Reading a minibinder's interface with CcmA

The starting design is a 64-residue minibinder with three helices, set against CcmA, the cytochrome c biogenesis heme-transporting ATPase, from an unclassified Porticoccaceae bacterium. All structures and binding effects here are computed predictions, and none has been measured.

Target: MLFWHNYCPSFLQEFSLSVTILSLKNLSFNRNEKPVFDPIDLEINEGDLVHIKGANGSGKTTLLRILVGLLQPSSGSIKYQGVDLQACLYDYFSNITYVGHNSAVKNSLTVFENLCWMSGENKLVDSHINTLETFGLLNQKDSLCGELSAGQKRKVALTRILLNDSKIWFLDEPMNALDSQGVSILKKAMEKHKNNQGIVVFASHQDVMEGDVKKILIRNTIH

Starting binder: MKKFKKFIKKELKELDKEVKDKGKEDPDFEKIVSILKKILKKNNKKSYRQVALIIDLVSDYFGD

Computed backbone of the complex, before any changes:
């Protein structure tokens, strides 16, 4: 047993060290020829909790959209597992979950049907039931999402994080419209994902998570 | 599943309109549509989850 550990030193290094998944170098984005945020240099590793902090309207959502691969940076680079992000979007999209500012919930589908959409399932499965129980939505499983409150729709949108086994979560103001129970559920899910070597990148104007958090401060662009 | 194919078809039509109207600016919707069509050819659970992600991402963008 000790023989194999001594023979493979690089294996021991990788086992004991953080694994870099996203690498941001001199990352910049311009809107109307003006920078939206200061250039960003950051490595995002397995088990990282990354807080994009800034005022509402300051460019947090713009940064998230760049990181999910929807928008291209104006300059600098983003690499996913050592490869330019824009060159590997096909693989990248299989490894991320995104919960945006809008719920993107299908109002003409039931709660159950929305969960099927989000998970790629064509029928009700145990994970749907368990997730709905976690968020307190089981009694609404057959309700149209268009009939839900804003808080209930936000909970439906957030079920994505429990339904999918993606490595990276991108969450835009995920606690908005949530009651204290919903906030507690979300915080526990984020901590569990981090502890399972997952990555959580979230935008919020306030500090809402404790512990080891990497921060990206976005300055207010209103003058 | 037939319900989902209707939604996917509707969203692709809307994306094709955006490609024609906005050109090759940011977001690069030609690239997004190309990726969606490639994913849809696989026609399995993983591919539908990827499609749902991309459509919901784009829907969030246009909801702003």
């Amino acid at each position: 047993m000790l023989f194999w550990h001594n023979y493979c030193p690089s294996f021991l290094q990788e086992f004991s060290l953080s694994v870099t998944i996203l690498s941001l170098k001199n990352l910049s984005f311009n809107r109307n020829e003006k920078p939206v945020f200061d250039p960003i240099d950051l490595e995002i590793n397995e088990g990282d909790l990354v807080h994009i902090k800034g005022a509402n309207g300051s460019g947090k959502t713009t940064l998230l959209r760049i990181l999910v691969g929807l928008l291209q940076p104006s300059s600098g680079s983003i690499k996913y597992q050592g490869v330019d992000l824009q060159a590997c979007l096909y693989d990248y999209f299989s490894n991320i979950t995104y919960v945006g500012h809008n719920s993107a919930v299908k109002n003409s589908l039931t709660v159950f049907e929305n969960l099927c959409w989000m998970s790629g399932e064509n029928k009700l499965v145990d994970s749907h039931i368990n997730t709905l129980e976690t968020f307190g939505l089981l009694n609404q499983k057959d309700s149209l999402c268009g009939e839900l409150s804003a808080g209930q729709k936000r909970k439906v949108a957030l079920t994505r994080i429990l339904l999918n086994d993606s490595k990276i979560w991108f969450l835009d103001e995920p606690m908005n419209a949530l009651d204290s129970q919903g906030v507690s559920i979300l915080k526990k899910a984020m901590e569990k994902h981090k502890n399972n070597q997952g990555i959580v990148v979230f935008a919020s104007h306030q500090d809402v998570m404790e512990g080891d958090v990497k921060k990206i401060l976005i300055r207010n662009t209103i003058h | 599943m037939k319900k989902f194919k209707k939604f996917i078809k509707k969203e692709l039509k809307e994306l094709d309109k955006e490609v024609k109207d906005k050109g090759k600016e940011d977001p690069d919707f030609e690239k997004i549509v190309s990726i969606l069509k490639k994913i849809l050819k696989k026609n399995n659970k993983k591919s539908y989850r990827q499609v749902a992600l991309i459509i919901d991402l784009v829907s969030d963008y246009f909801g702003d």

Below, residues numbered up to 64 are the binder's, and higher numbers are the target's. The binder's first helix rests on Trp117, and its second on Leu89, Tyr90 and Phe93. The third lays Leu53 and Leu57 across a hydrophobic surface that includes Leu70, Ile96 and Tyr98, while Asp56, Asp60 and Asp64 pair with the target's positive side chains. Each variant is built from and compared with the reference, the best design so far.

Q: Would ordering N43G/L53M give me a better binder?

A: Yes, a better one is predicted, and it becomes the reference. Met53 keeps Ile96 but trades Phe93 and Thr97 for Tyr98 and Arg160, while Glu11 gains a salt bridge to Lys106. Position 43 makes no lasting contact either way, though glycine may ease the loop's turn. The credit cannot be divided.

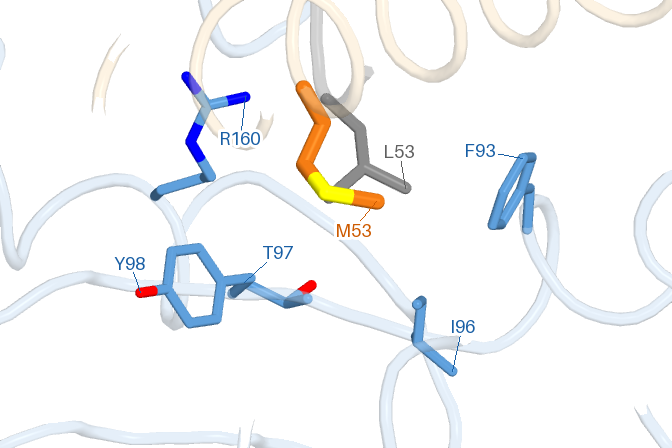
L53M near Ile96, Tyr98 and Arg160, with the old side chain gray, the new one orange and target residues blue. Only one of the repeated predictions is pictured each time, with dashes for its possible hydrogen bonds; the text goes by what most predictions agree on, which may be fewer bonds.

Q: How does D26N/K38R/A52R/L57F bind compared with the reference?

A: More weakly, the prediction says. Phe57 adds Phe93 to leucine's contacts, and Arg52 still touches Trp117, but Ile8 and Glu11 lose that tryptophan. A long arginine replacing alanine may crowd the first helix away.

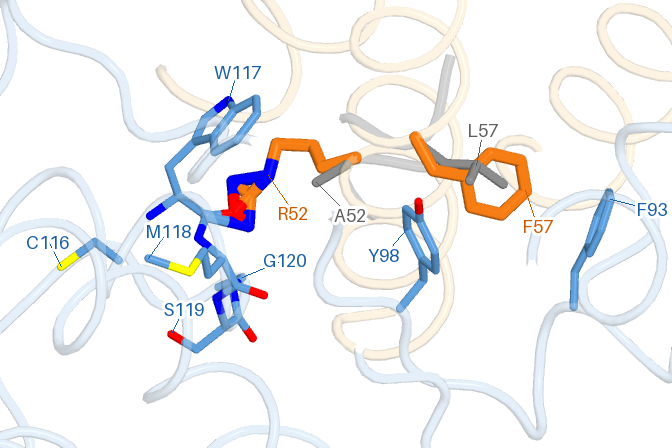
L57F and A52R with Phe93, Tyr98 and Trp117.

Q: Does K31R/M53L/L57M/D60E compromise binding?

A: No, predicted binding is intact, and the reference stays. Glu60 gives up aspartate's salt bridge to Arg65 but hydrogen-bonds to the backbone of His101 and Asn102, perhaps compensating. Met57 loses Leu70, Leu53 adds Thr97, and Arg31 bonds to Gln86 as lysine does.

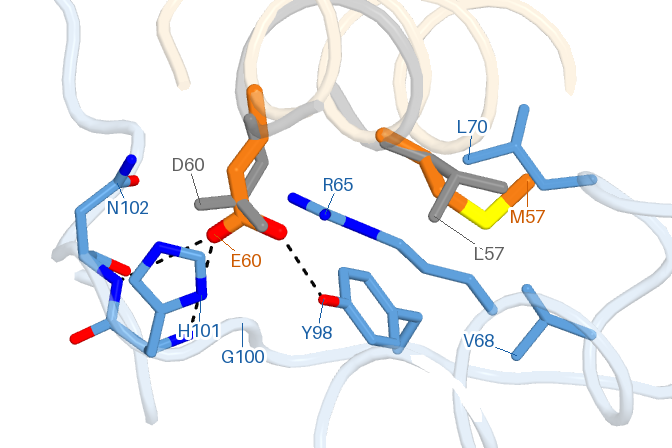
D60E and L57M with Arg65, Tyr98, His101 and Asn102.

Q: How should D26N/D28S/K38M/A52D rank against the reference?

A: Below it, as modelled. Asp52 gains salt bridges to Lys106 and Arg160, and Ser28 bonds to Gln72 and Gln86, while Asn26 drifts from the target. The new bonds may not repay the cost of stripping water from a charge placed so near Asp56.

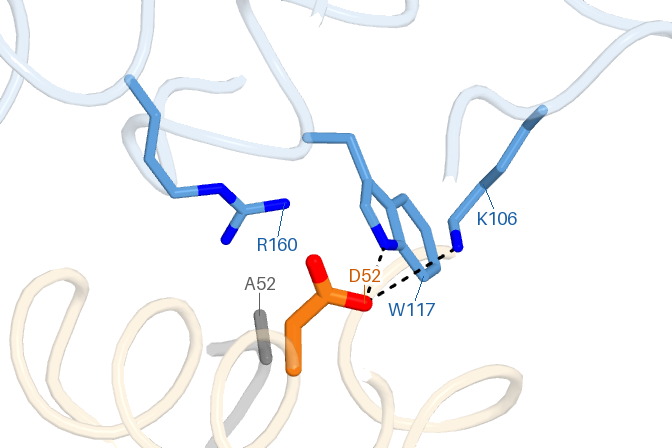
A52D with Lys106, Trp117 and Arg160.

Q: Should I expect I8L/D26Q/I32M/M53F to boost binding?

A: No, expect a steep decline. Phe53 picks up Phe93 and Thr97 but loses Arg160. Met32 also reaches Phe93, Ile35 loses it, and Gln26 only grazes the target. Added bulk around Phe93 may disturb how the helices sit.

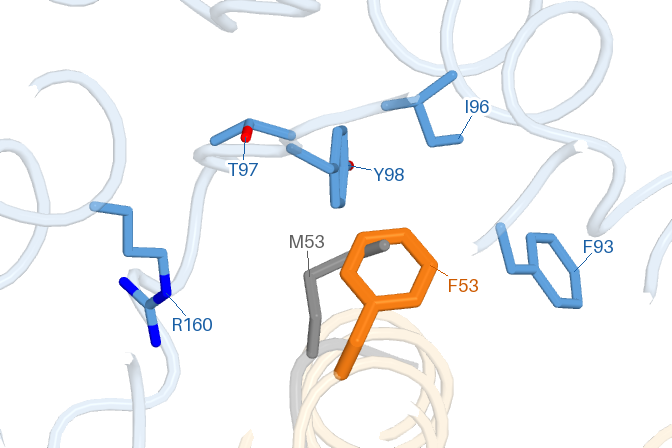
M53F with Phe93, Ile96, Tyr98 and Arg160.

Q: Is I35Y/K38R/A52Q/I55V a gain or a loss for binding?

A: A large predicted loss. Where Ile35 nestles against Leu89, Tyr90 and Phe93, tyrosine merely brushes Leu89, and Arg38 leaves Tyr90. The ring may be too big to let the second helix settle. Gln52 and Val55 still meet Trp117.

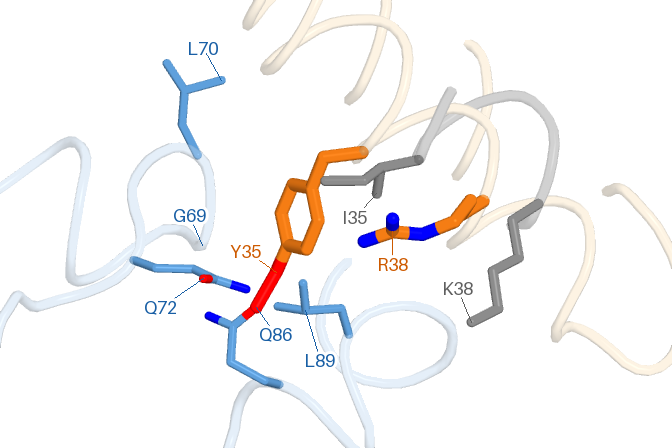
I35Y and K38R near Gln86 and Leu89, with the old binder overlaid on the new pose.

Q: Would ordering M1I/E11V/D60N/Y61I give me a better binder?

A: No, a far worse one is predicted. Val11 loses both Lys106 and Trp117, and neutral Asn60 loses the Arg65 salt bridge and the hydrogen bond to Tyr98. Ile61 still lies against Arg65 and Leu70. Removing two acids that face positive residues is a plausible cause.

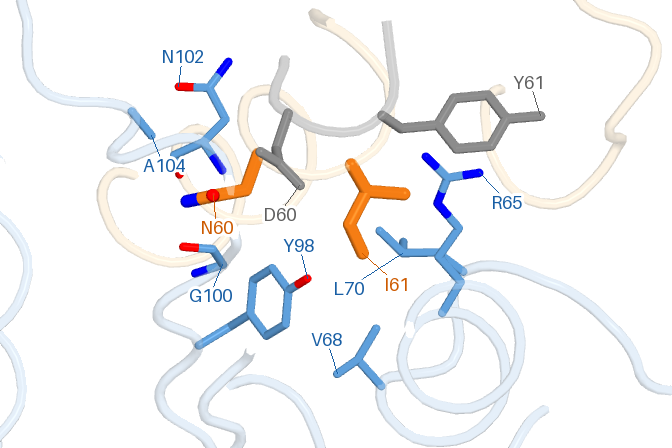
D60N and Y61I with Arg65, Leu70, Tyr98 and Asn102.

Q: How does K31R/I55F/V58F/Y61F bind compared with the reference?

A: Much more weakly, by prediction. Phe55 and Phe58 find no new partners, Phe61 loses Arg65, and Glu11 loses Lys106 and Trp117. The extra rings may strain the packing between the binder's helices.

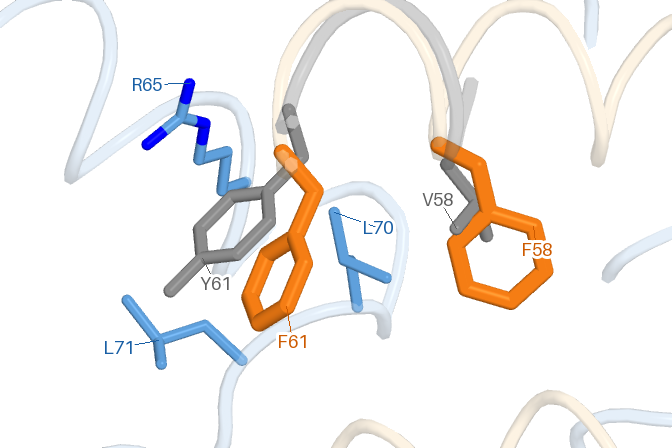
Y61F and V58F with Arg65, Leu70 and Leu71.

Q: Does K42E/R49E/M53L/I54L compromise binding?

A: Yes, in the prediction it does. Glu49 gives up arginine's salt bridge to Asp165 and puts a like charge nearby, which may repel. Glu42 keeps its hydrogen bond to Tyr90 but no longer packs there, while both leucines retain the old contacts.

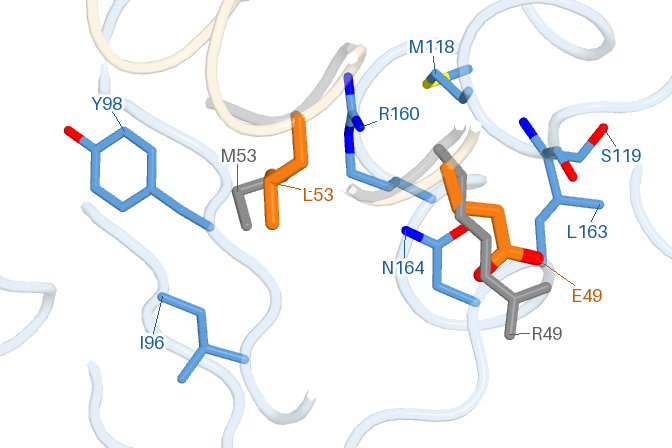
R49E and M53L with Tyr98, Ser119, Arg160 and Asn164.

Q: How should F4I/F7L/R49A/M53L rank against the reference?

A: Above it in predicted binding, so these changes carry forward. Ile4 keeps Cys116 and Trp117 and bonds through its backbone to Asn122. Leu7 keeps Trp117 but sheds Lys106 and Leu109. Smaller side chains may seat this helix better. Ala49 still touches Ser119 without the Asp165 salt bridge, which therefore looks dispensable, and Leu53 again adds Thr97.

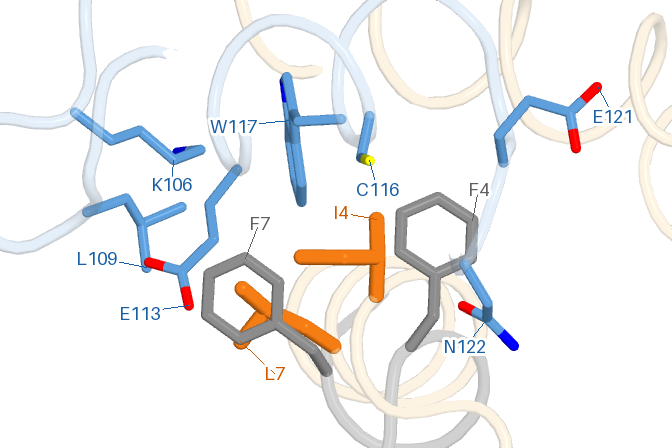
F4I and F7L with Cys116, Trp117 and Asn122.

Q: Should I expect I39M/Y61F to boost binding?

A: No, expect about the same, so the reference stands. Met39 keeps Tyr90 and Phe93, and Phe61 keeps Arg65, Leu70 and Leu71. The tyrosine's hydroxyl seems to matter little.

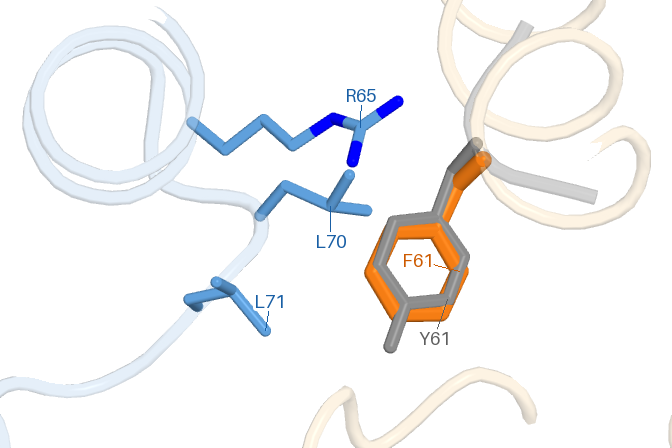
Y61F with Arg65, Leu70 and Leu71.

Q: Is K2L/L7P/L36E/A49Y a gain or a loss for binding?

A: Seemingly a large loss, as computed. Tyr49 gains hydrogen bonds to Ile96, Thr97 and Ser166, but Leu2 lets go of Asn122. Proline inside the first helix and a charge replacing Leu36 could both destabilize the fold, whatever contacts are added.

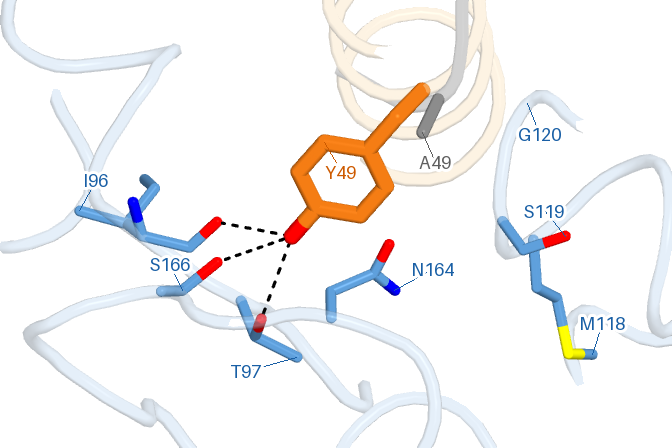
A49Y with Ile96, Thr97, Asn164 and Ser166.

Q: Would ordering I4H/Q50H/A52Q/Y61F give me a better binder?

A: No, the prediction is far worse. His4 loses Cys116 and the backbone bond to Asn122, though His50 bonds to Ser94 and Gln52 to Trp117. Since Phe61 is tolerated earlier, polar groups crowding Trp117 are likelier culprits.

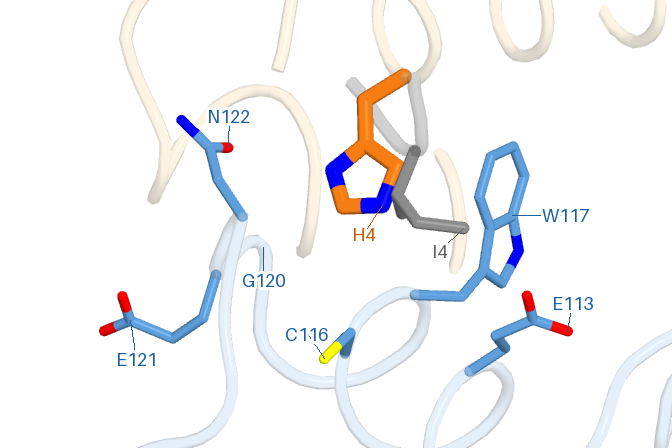
I4H with Cys116, Trp117, Gly120 and Asn122.

Q: How does E11Q/Q50I bind compared with the reference?

A: About equally in the prediction, so neither change is kept. Gln11 stays on Trp117 without the Lys106 salt bridge, and Ile50 adds Phe93 to its Ser94 contact. Either both effects are small or they cancel.

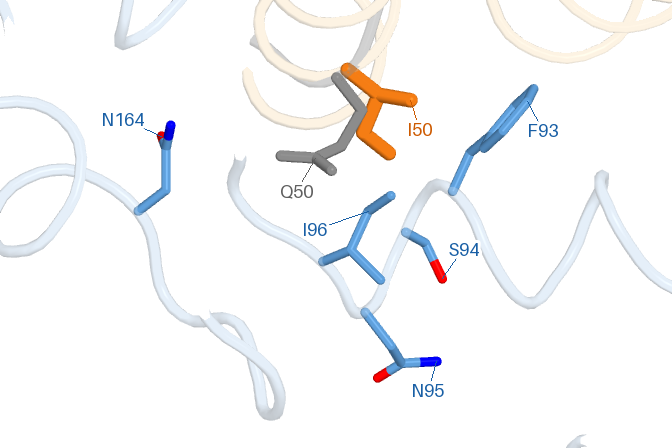
Q50I with Phe93 and Ser94.

Q: Does K2I/I8V/K38M/Q50T compromise binding?

A: It doesn't; predicted binding strengthens, making this the reference. Ile2 lies against Glu113 and pairs backbone to backbone with Asn122. Thr50 adds Phe93, while Val8 and Met38 hold Trp117 and Tyr90. Replacing two lysines with hydrophobic side chains may help, though no change is tested alone.

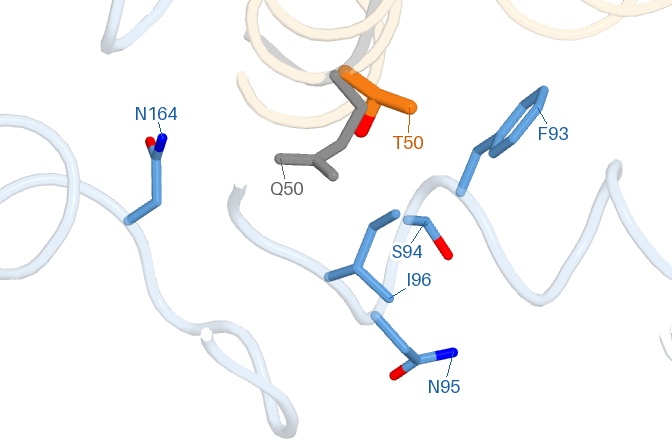
Q50T with Phe93 and Ser94.

Q: How should D26V/K31P/A52G/I54F rank against the reference?

A: Level with it by prediction, so the reference remains. Val26 and Pro31 abandon the hydrogen bonds to Gln72 and Gln86, Gly52 only skims Trp117, and Phe54 adds Ile96 to Phe93. Those hydrogen bonds may be worth little, or the new packing may offset their loss.

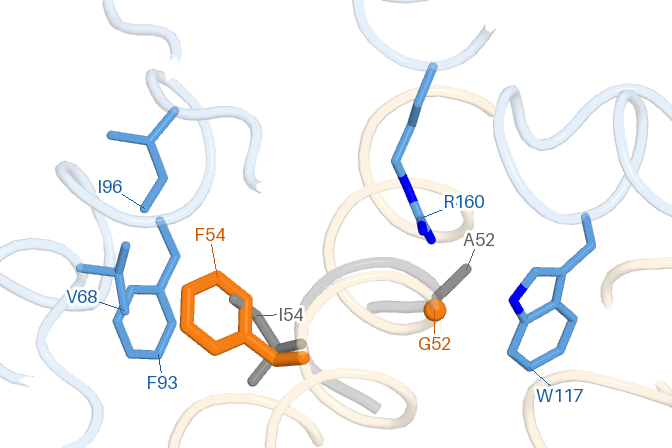
I54F and A52G with Phe93, Ile96 and Trp117.

The best design overall carries K2I/F4I/F7L/I8V/K38M/N43G/R49A/Q50T, with leucine restored at 53. It has a confidently modelled interface and is predicted to bind far better than the start.

Final binder: MIKIKKLVKKELKELDKEVKDKGKEDPDFEKIVSILKMILKKGNKKSYATVALIIDLVSDYFGD

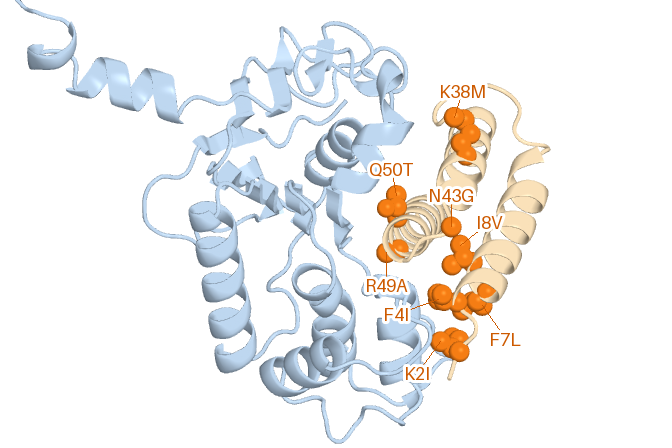
The final complex, with the target pale blue, the binder pale orange and side chains differing from the start as orange spheres.

What does CcmA want? Changes always come in groups here, so single-position lessons are inferences. The predictions favor aliphatic side chains at binder positions 4, 7, 8 and 55 around the target's Trp117, a small residue at 52, and backbone hydrogen bonds from the N-terminal end to Asn122. They favor Ile35 and hydrophobic neighbours at 38, 39 and 54 on the Tyr90 and Phe93 patch, leucine or methionine at 53 and 57 against Tyr98, and an aromatic ring at 61 on Leu70. Alanine suits 49, and threonine suits 50.

The favored designs also keep an acid at 60, near Arg65 and Asn102. Asp56 and Asp64 form salt bridges to Arg160 and Arg65 but are never varied. The predictions argue against large or charged residues at 52, aromatic rings at 35, 53, 55 and 58, an acid at 49, and changes that threaten the fold, such as proline at 7 or a charge at 36.